The target is a bacterial acyl carrier protein.

Target sequence: MDAQTLHDKLTGVFRAVFGSDTLTVTDATTAADVEGWDSLAQINLVVGAEEAFAVRFAVAEIRALKDVGGFKALIATKIQAAGR

Starting nanobody, numbered sequentially along the chain: QVQLVESGGGLVQAGGSLRLSCAASGITIRFMVMAWYRQDPGKQRALVARIYLNGKAEYDDSVKGRFTISRDNAKNTVHLQMNSLKPEDTAVYYCNAYSLRDQTNYWGQGTQVTVSS

Predicted starting complex, target first:
Amino acid sequence: MDAQTLHDKLTGVFRAVFGSDTLTVTDATTAADVEGWDSLAQINLVVGAEEAFAVRFAVAEIRALKDVGGFKALIATKIQAAGR
Amino acid sequence: QVQLVESGGGLVQAGGSLRLSCAASGITIRFMVMAWYRQDPGKQRALVARIYLNGKAEYDDSVKGRFTISRDNAKNTVHLQMNSLKPEDTAVYYCNAYSLRDQTNYWGQGTQVTVSS
Repeated sequence: MDAQTLHDKLTGVFRAVFGSDTLTVTDATTAADVEGWDSLAQINLVVGAEEAFAVRFAVAEIRALKDVGGFKALIATKIQAAGR
Repeated sequence: QVQLVESGGGLVQAGGSLRLSCAASGITIRFMVMAWYRQDPGKQRALVARIYLNGKAEYDDSVKGRFTISRDNAKNTVHLQMNSLKPEDTAVYYCNAYSLRDQTNYWGQGTQVTVSS
């Protein structure tokens, strides 16, 4: 999966989780940048990404994330490890 | 196979109410953005209401305050409560599910709503 396709698909996950069809994210986006990114939204975002990309994340991997760029890199790593 | 089945349409007098239901099978709606659309003859389907994963709902301006979209992830159903119905609300109503996995839309068969004056 190329980087733009991954980014667009992850943007779709953000939009579905936060209830906004216009929300955009960049690699530098953090929880502080997105209204409503509380602990429940975090859980929904992780589970939503697992569903959308057919991958699983460890708790430690999620806790290590600082921004959307890091999340994209983690997703890409999981997809590659699954032989896709 | 994915299936969305609408029910609850029919004929009702102006000022009346209807409750549309959409039962999903072959998918779980938990990971779907669910919506109701309407279609008039010869026109594209138009969004009536949308409900996101977090439960936030959006409405077309013409139905705000009269219609309420809701989802029940446990029963795998979506509803549209239609109150204070007007003749202008007459249309075929479609259930829609947008899949995060497939990045595609699934559609029901539609249910006719007819509001008489």

All structures and binding effects described here are predicted by computation, and none was measured in a laboratory.

What happens when the starting nanobody receives Y52W+N105D? The modelled interaction gets stronger, and this variant becomes the incumbent, the design that the next trial builds on and is compared with. In the binder's CDR2, Y52 rested against target A16 and G19. Tryptophan also reaches R15, S20 and D21, covering the end of a helix and the loop beyond it. Binder position 105 makes no lasting contact in either form, so the broader ring is the likelier cause, although the two mutations are not tested separately.

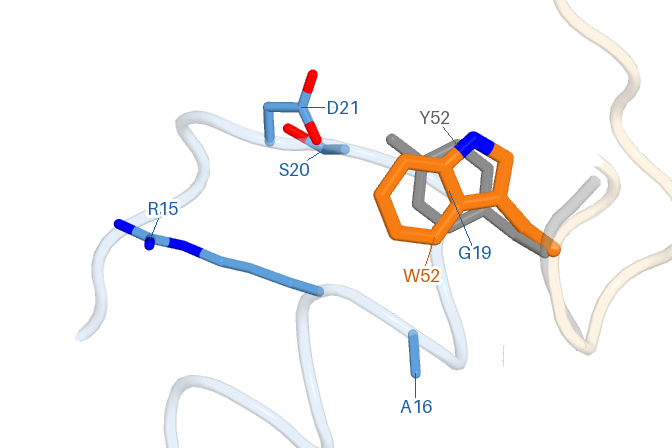
Y52W beside target R15, A16 and G19 to D21, with the old side chain gray, the new one orange and the target's residues blue. Here and below, any dashes link polar atoms that lie close in one sampled model; the description keeps to bonds found in a majority of the models.

How does R30K+L100R fare? It is predicted to destabilize the complex greatly, and the incumbent stays. In CDR1, R30 only grazed target N44 and V47, and lysine keeps no regular contact. In CDR3, L100 lay against target V13, A16 and A52. Arginine hydrogen-bonds to the G12 backbone and keeps V13 but leaves both alanines, while binder N54 and R101 lose hydrogen bonds. A charged group probably suits this nonpolar patch poorly.

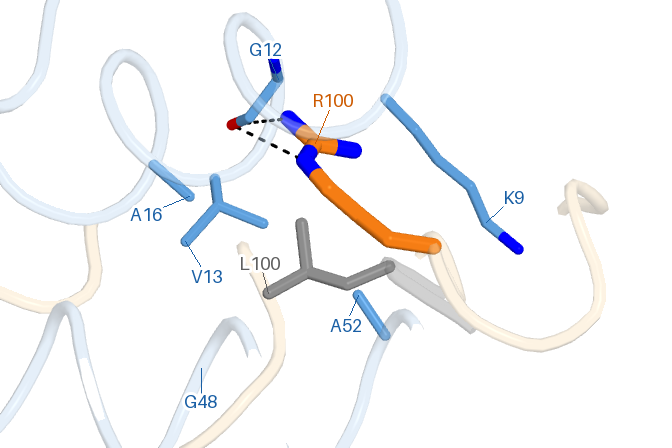
L100R with target K9, G12, V13, A16, G48 and A52.

What does F31L+Q103E do? The modelled interaction strengthens, and both mutations are carried forward. Leucine in CDR1 touches target V47 and E51 just as phenylalanine did. In CDR3, Q103 already lay against target K9, and glutamate adds a salt bridge to that lysine. Nearby, binder R101 gains contact with target A54, while L100 loses A16. The new charge pair is a plausible source of the gain, though the leucine may contribute.

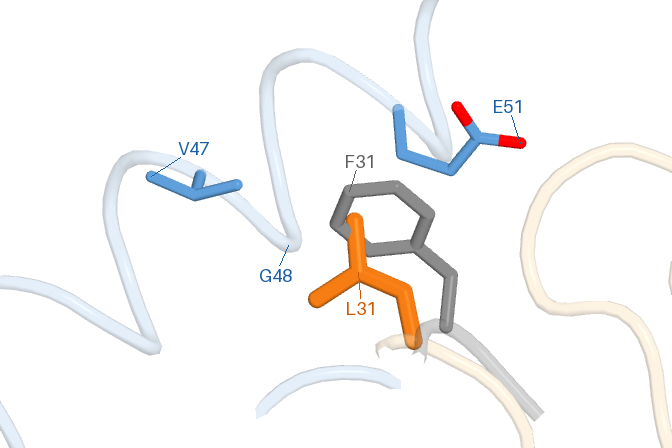
F31L with target V47, G48 and E51.

What follows from W52H+E58S, both in CDR2? The modelled interaction gets much weaker, so neither is kept. Serine removes a binder negative charge that sat close to target D21, which ought to be welcome. But histidine reaches only target A16 and G19, giving up R15, S20 and D21, and binder K56 loses its hydrogen bond to the G19 backbone. The lost coverage seems to outweigh any relief from repulsion.

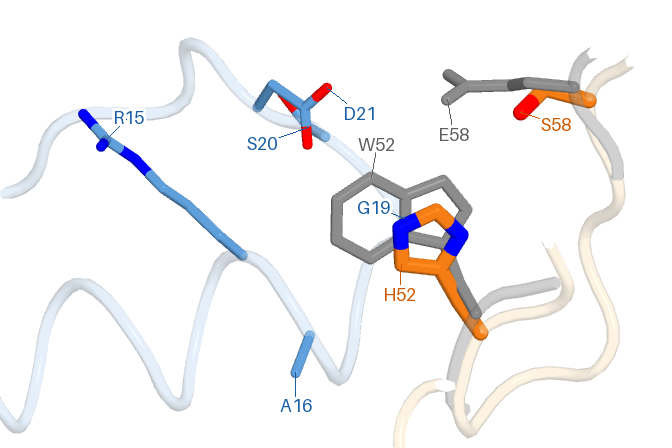
W52H+E58S with target R15, A16 and G19 to D21.

Where does L31N+V33R+R50V lead? The complex is predicted to be far less stable, and the incumbent holds. The variant cannot be placed reliably on the target, so only the old contacts offer clues. Binder L31 met target V47 and E51, V33 met A16, and R50 in CDR2 formed a salt bridge with D21. Making two nonpolar side chains polar while removing a charge partner could hurt in several ways.

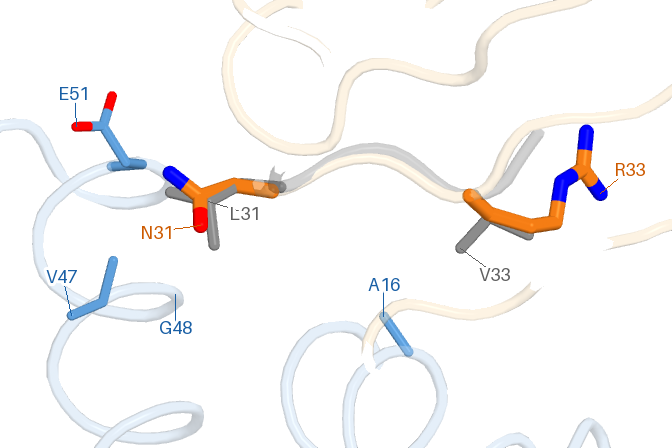
L31N+V33R with target A16, V47, G48 and E51.

How does the complex respond to N54W+E103D? The predicted binding weakens sharply, and the pair is dropped. Binder N54, in CDR2, touched target V17 and F18 and hydrogen-bonded to the F18 backbone. Tryptophan meets V17 and N44 without that bond, and the neighboring binder L53 loses its backbone bond to A16 and its contact with V17. Aspartate at 103 keeps the charge but hardly reaches target K9, and the salt bridge disappears. Excess bulk at one site and short reach at the other may both matter.

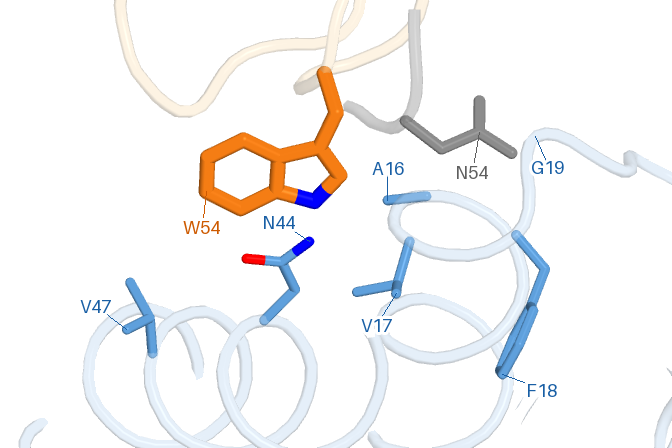
N54W with target A16 to G19, N44 and V47.

What comes of V33S+L53V? These mutations are predicted to destabilize the complex severely and are not retained. Serine only brushes target A16, where valine made nonpolar contact. In CDR2, V53 preserves leucine's backbone hydrogen bond to target A16 and its contact with A16 and V17. Other binder residues shift: L31 trades target E51 for N44, L100 trades A52 for G12, and the backbone bond to K9 passes from R101 to L100. The smaller side chains may let the binder settle differently, though the contacts do not fully explain so large a loss.

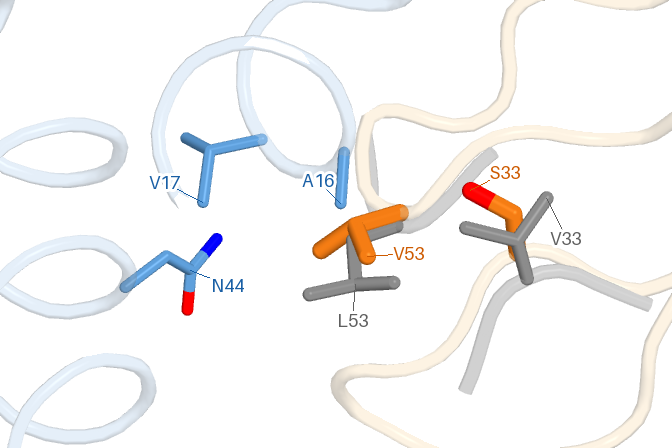
V33S+L53V with target A16, V17 and N44.

What is the effect of W52L+L100D+E103T? The modelled interaction becomes far weaker, leaving the incumbent in place. No dependable binding arrangement emerges. The mutations remove the binder's broad ring over the target's R15 to D21 stretch, put a charge where leucine met V13 and A52, and take away the charge partner of K9. Any of these could account for the loss.

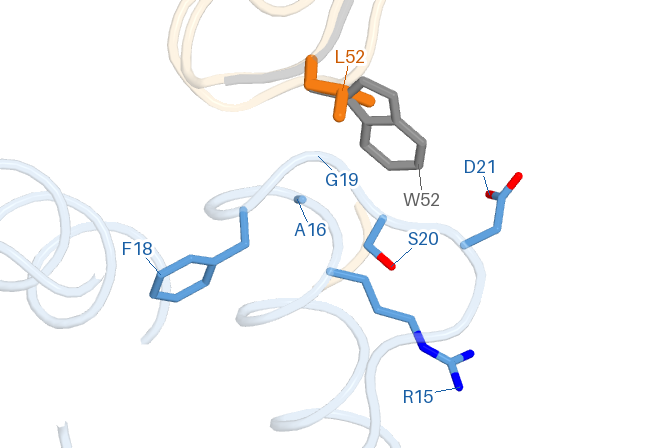
W52L, laid onto the earlier design's pose, with target R15, A16 and F18 to D21.

How do two aromatic residues, L53F+L100Y, perform? They are predicted to destabilize the complex greatly and are discarded. The variant's position on the target is uncertain. Binder L53 lay against target A16 and V17, and L100 against V13 and A52, all small nonpolar helix residues. Rigid rings may be too bulky for the spaces these leucines fill.

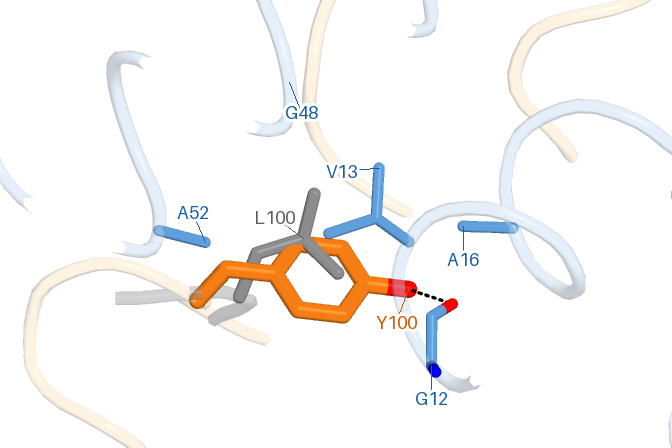
L100Y with target G12, V13, A16, G48 and A52.

What about L31K+N54D? The modelled interaction is much weaker, with no trustworthy placement, and the incumbent is unchanged. Lysine might pair with target E51, but it replaces a leucine that also covered nonpolar V47. Aspartate resembles asparagine in shape, yet lacks the amide that can donate a hydrogen bond to a backbone carbonyl such as that of target F18. Either mismatch is plausible.

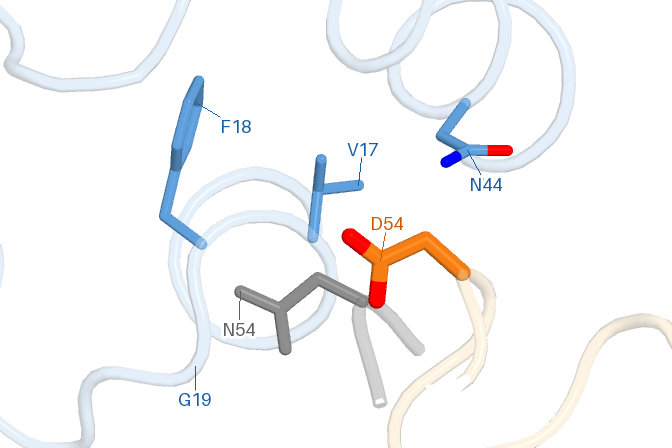
N54D with target V17, F18, G19 and N44.

What happens with R50I+R101N? Predicted stability falls steeply, so both arginines stay. Binder R50 supplied the salt bridge to target D21, while R101 in CDR3 lay along target E51 and A54 and bonded through its backbone to K9. The new contacts cannot be read with confidence, but the variant has lost a positive charge beside each of these acidic residues.

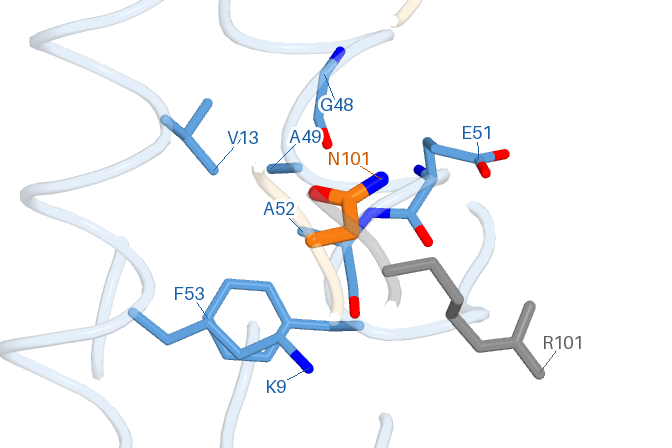
R101N, laid onto the earlier design's pose, with target K9, V13, G48, E51 and A52.

How do the same positions respond to R50Y+R101F? The modelled interaction again gets far weaker, and the variant, which finds no convincing fit, is set aside. Rings offer ample surface but cannot form salt bridges with target D21 or E51. Together with the previous trial, this suggests that at least one arginine matters for its charge or reach, without showing which.

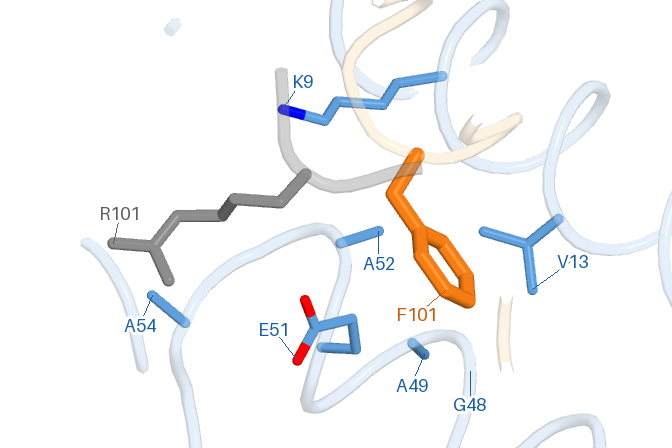
R101F, laid onto the earlier design's pose, with target K9, V13, E51, A52 and A54.

What does W52S+E103Q bring? It is predicted to destabilize the complex, though less severely than the preceding trial, and the incumbent remains. Serine exchanges tryptophan's broad coverage for a hydrogen bond to the target's V17 backbone, and neutral glutamine only skims target K9. Binder N54 gains bonds to target V17 and N44 and contact with A41, while K56 leaves G19 and R101 loses its backbone bond to K9. The rearranged CDR2 may compensate in part.

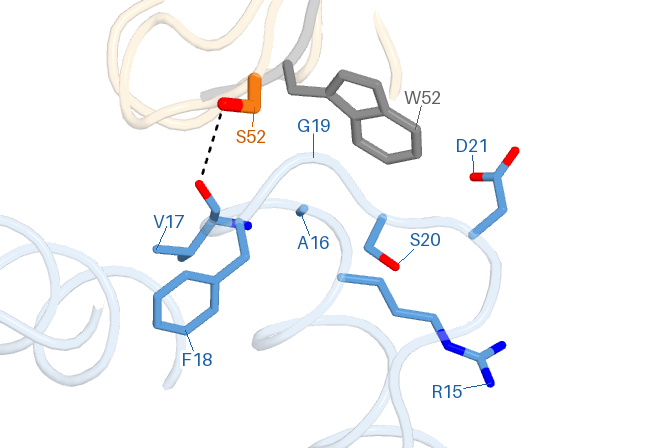
W52S with target R15 through D21.

How does M32A+V33I+T104L turn out? The set is predicted to stabilize the complex, and it becomes the incumbent. In CDR1, isoleucine touches target A16 as valine did, and its extra carbon may fill the space better. Binder positions 32 and 104 make no sustained target contact before or after, though they could influence loop shape. The contacts do not explain the gain, and no single mutation can be credited.

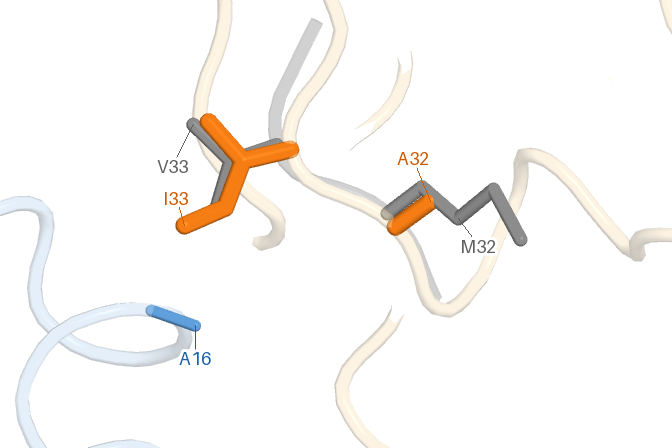
M32A+V33I with target A16.

What results from R50K+W52F+E103S? The modelled interaction weakens greatly, and none of the three is adopted. Lysine preserves the salt bridge to target D21. Phenylalanine retains target A16, G19 and D21 but misses R15 and S20, and serine gives up the salt bridge to K9. Binder R101 also loses hydrogen bonds to target K9 and E51, and L100 shifts from A52 to A16. The smaller ring and missing negative charge look the likelier causes.

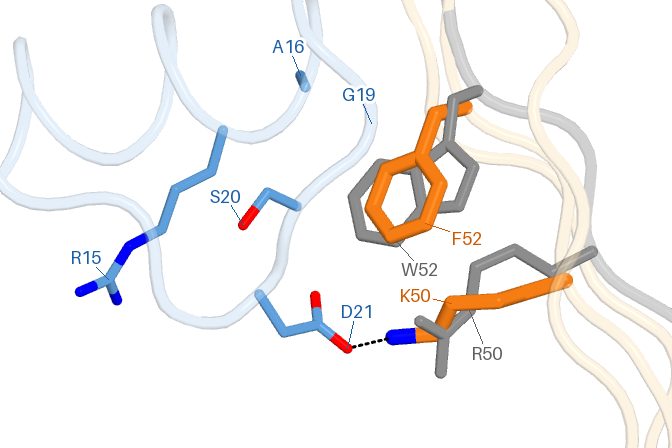
R50K+W52F with target R15, A16 and G19 to D21.

What does W52H+K56N do in CDR2? It is predicted to destabilize the complex heavily, and the incumbent stands. Binder K56 lay against target G19 and hydrogen-bonded to its backbone, next to the surface covered by W52. The variant has no reliable placement, but shrinking both side chains probably loosens the hold on this target loop.

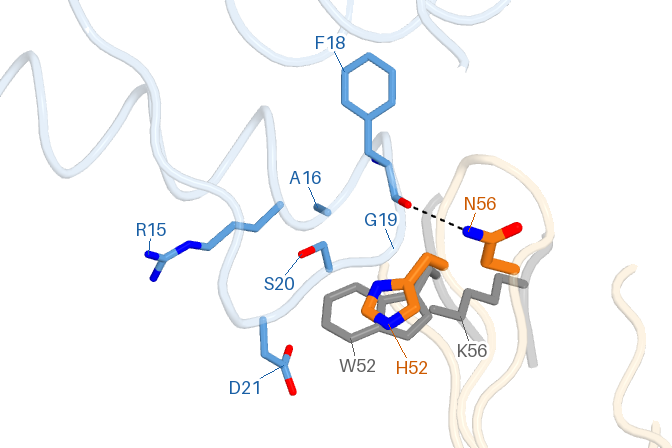
W52H+K56N with target R15, A16 and F18 to D21.

The best design overall carries F31L+M32A+V33I+Y52W+Q103E+T104L+N105D. Its modelled interaction is much stronger than that of the starting nanobody, and its interface is predicted with confidence.

Final sequence: QVQLVESGGGLVQAGGSLRLSCAASGITIRLAIMAWYRQDPGKQRALVARIWLNGKAEYDDSVKGRFTISRDNAKNTVHLQMNSLKPEDTAVYYCNAYSLRDELDYWGQGTQVTVSS

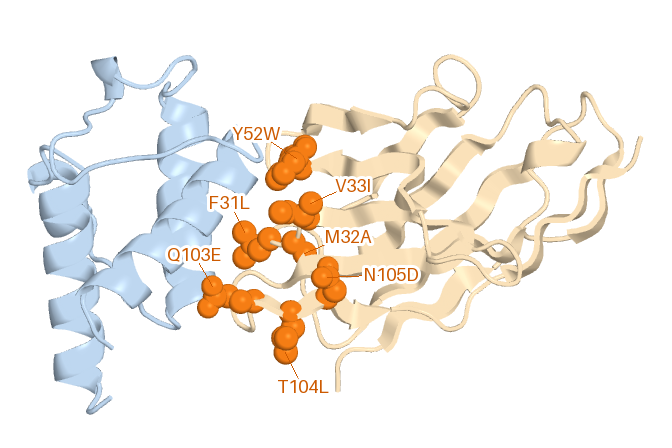
The whole final complex, with the target pale blue, the binder pale orange and side chains that differ from the start as orange spheres.

Since the mutations came in groups, each preference is an inference. The predictions favor a broad ring at binder position 52, with tryptophan covering target R15, A16 and G19 to D21. Around it, they favor hydrogen bonds to the target backbone, from the main chain of binder L53 to A16, from N54 to V17 and F18, and from K56 to G19. On the helices they favor medium-sized aliphatic side chains: binder L31 against target V47 and E51, I33 against A16, L53 against A16 and V17, and L100 against A52.

They also favor matched charges with enough reach, pairing binder R50 with target D21, R101 with E51, and E103 with K9. Binder R30 adds a hydrogen bond to target N44, while E58 remains near the like charge of D21 and is never changed alone. The predictions argue against smaller side chains at binder position 52, charged or polar ones at 31, 33 and 100, bulky rings at 53, 54 and 100, removing both arginines at 50 and 101, and shortening or neutralizing E103.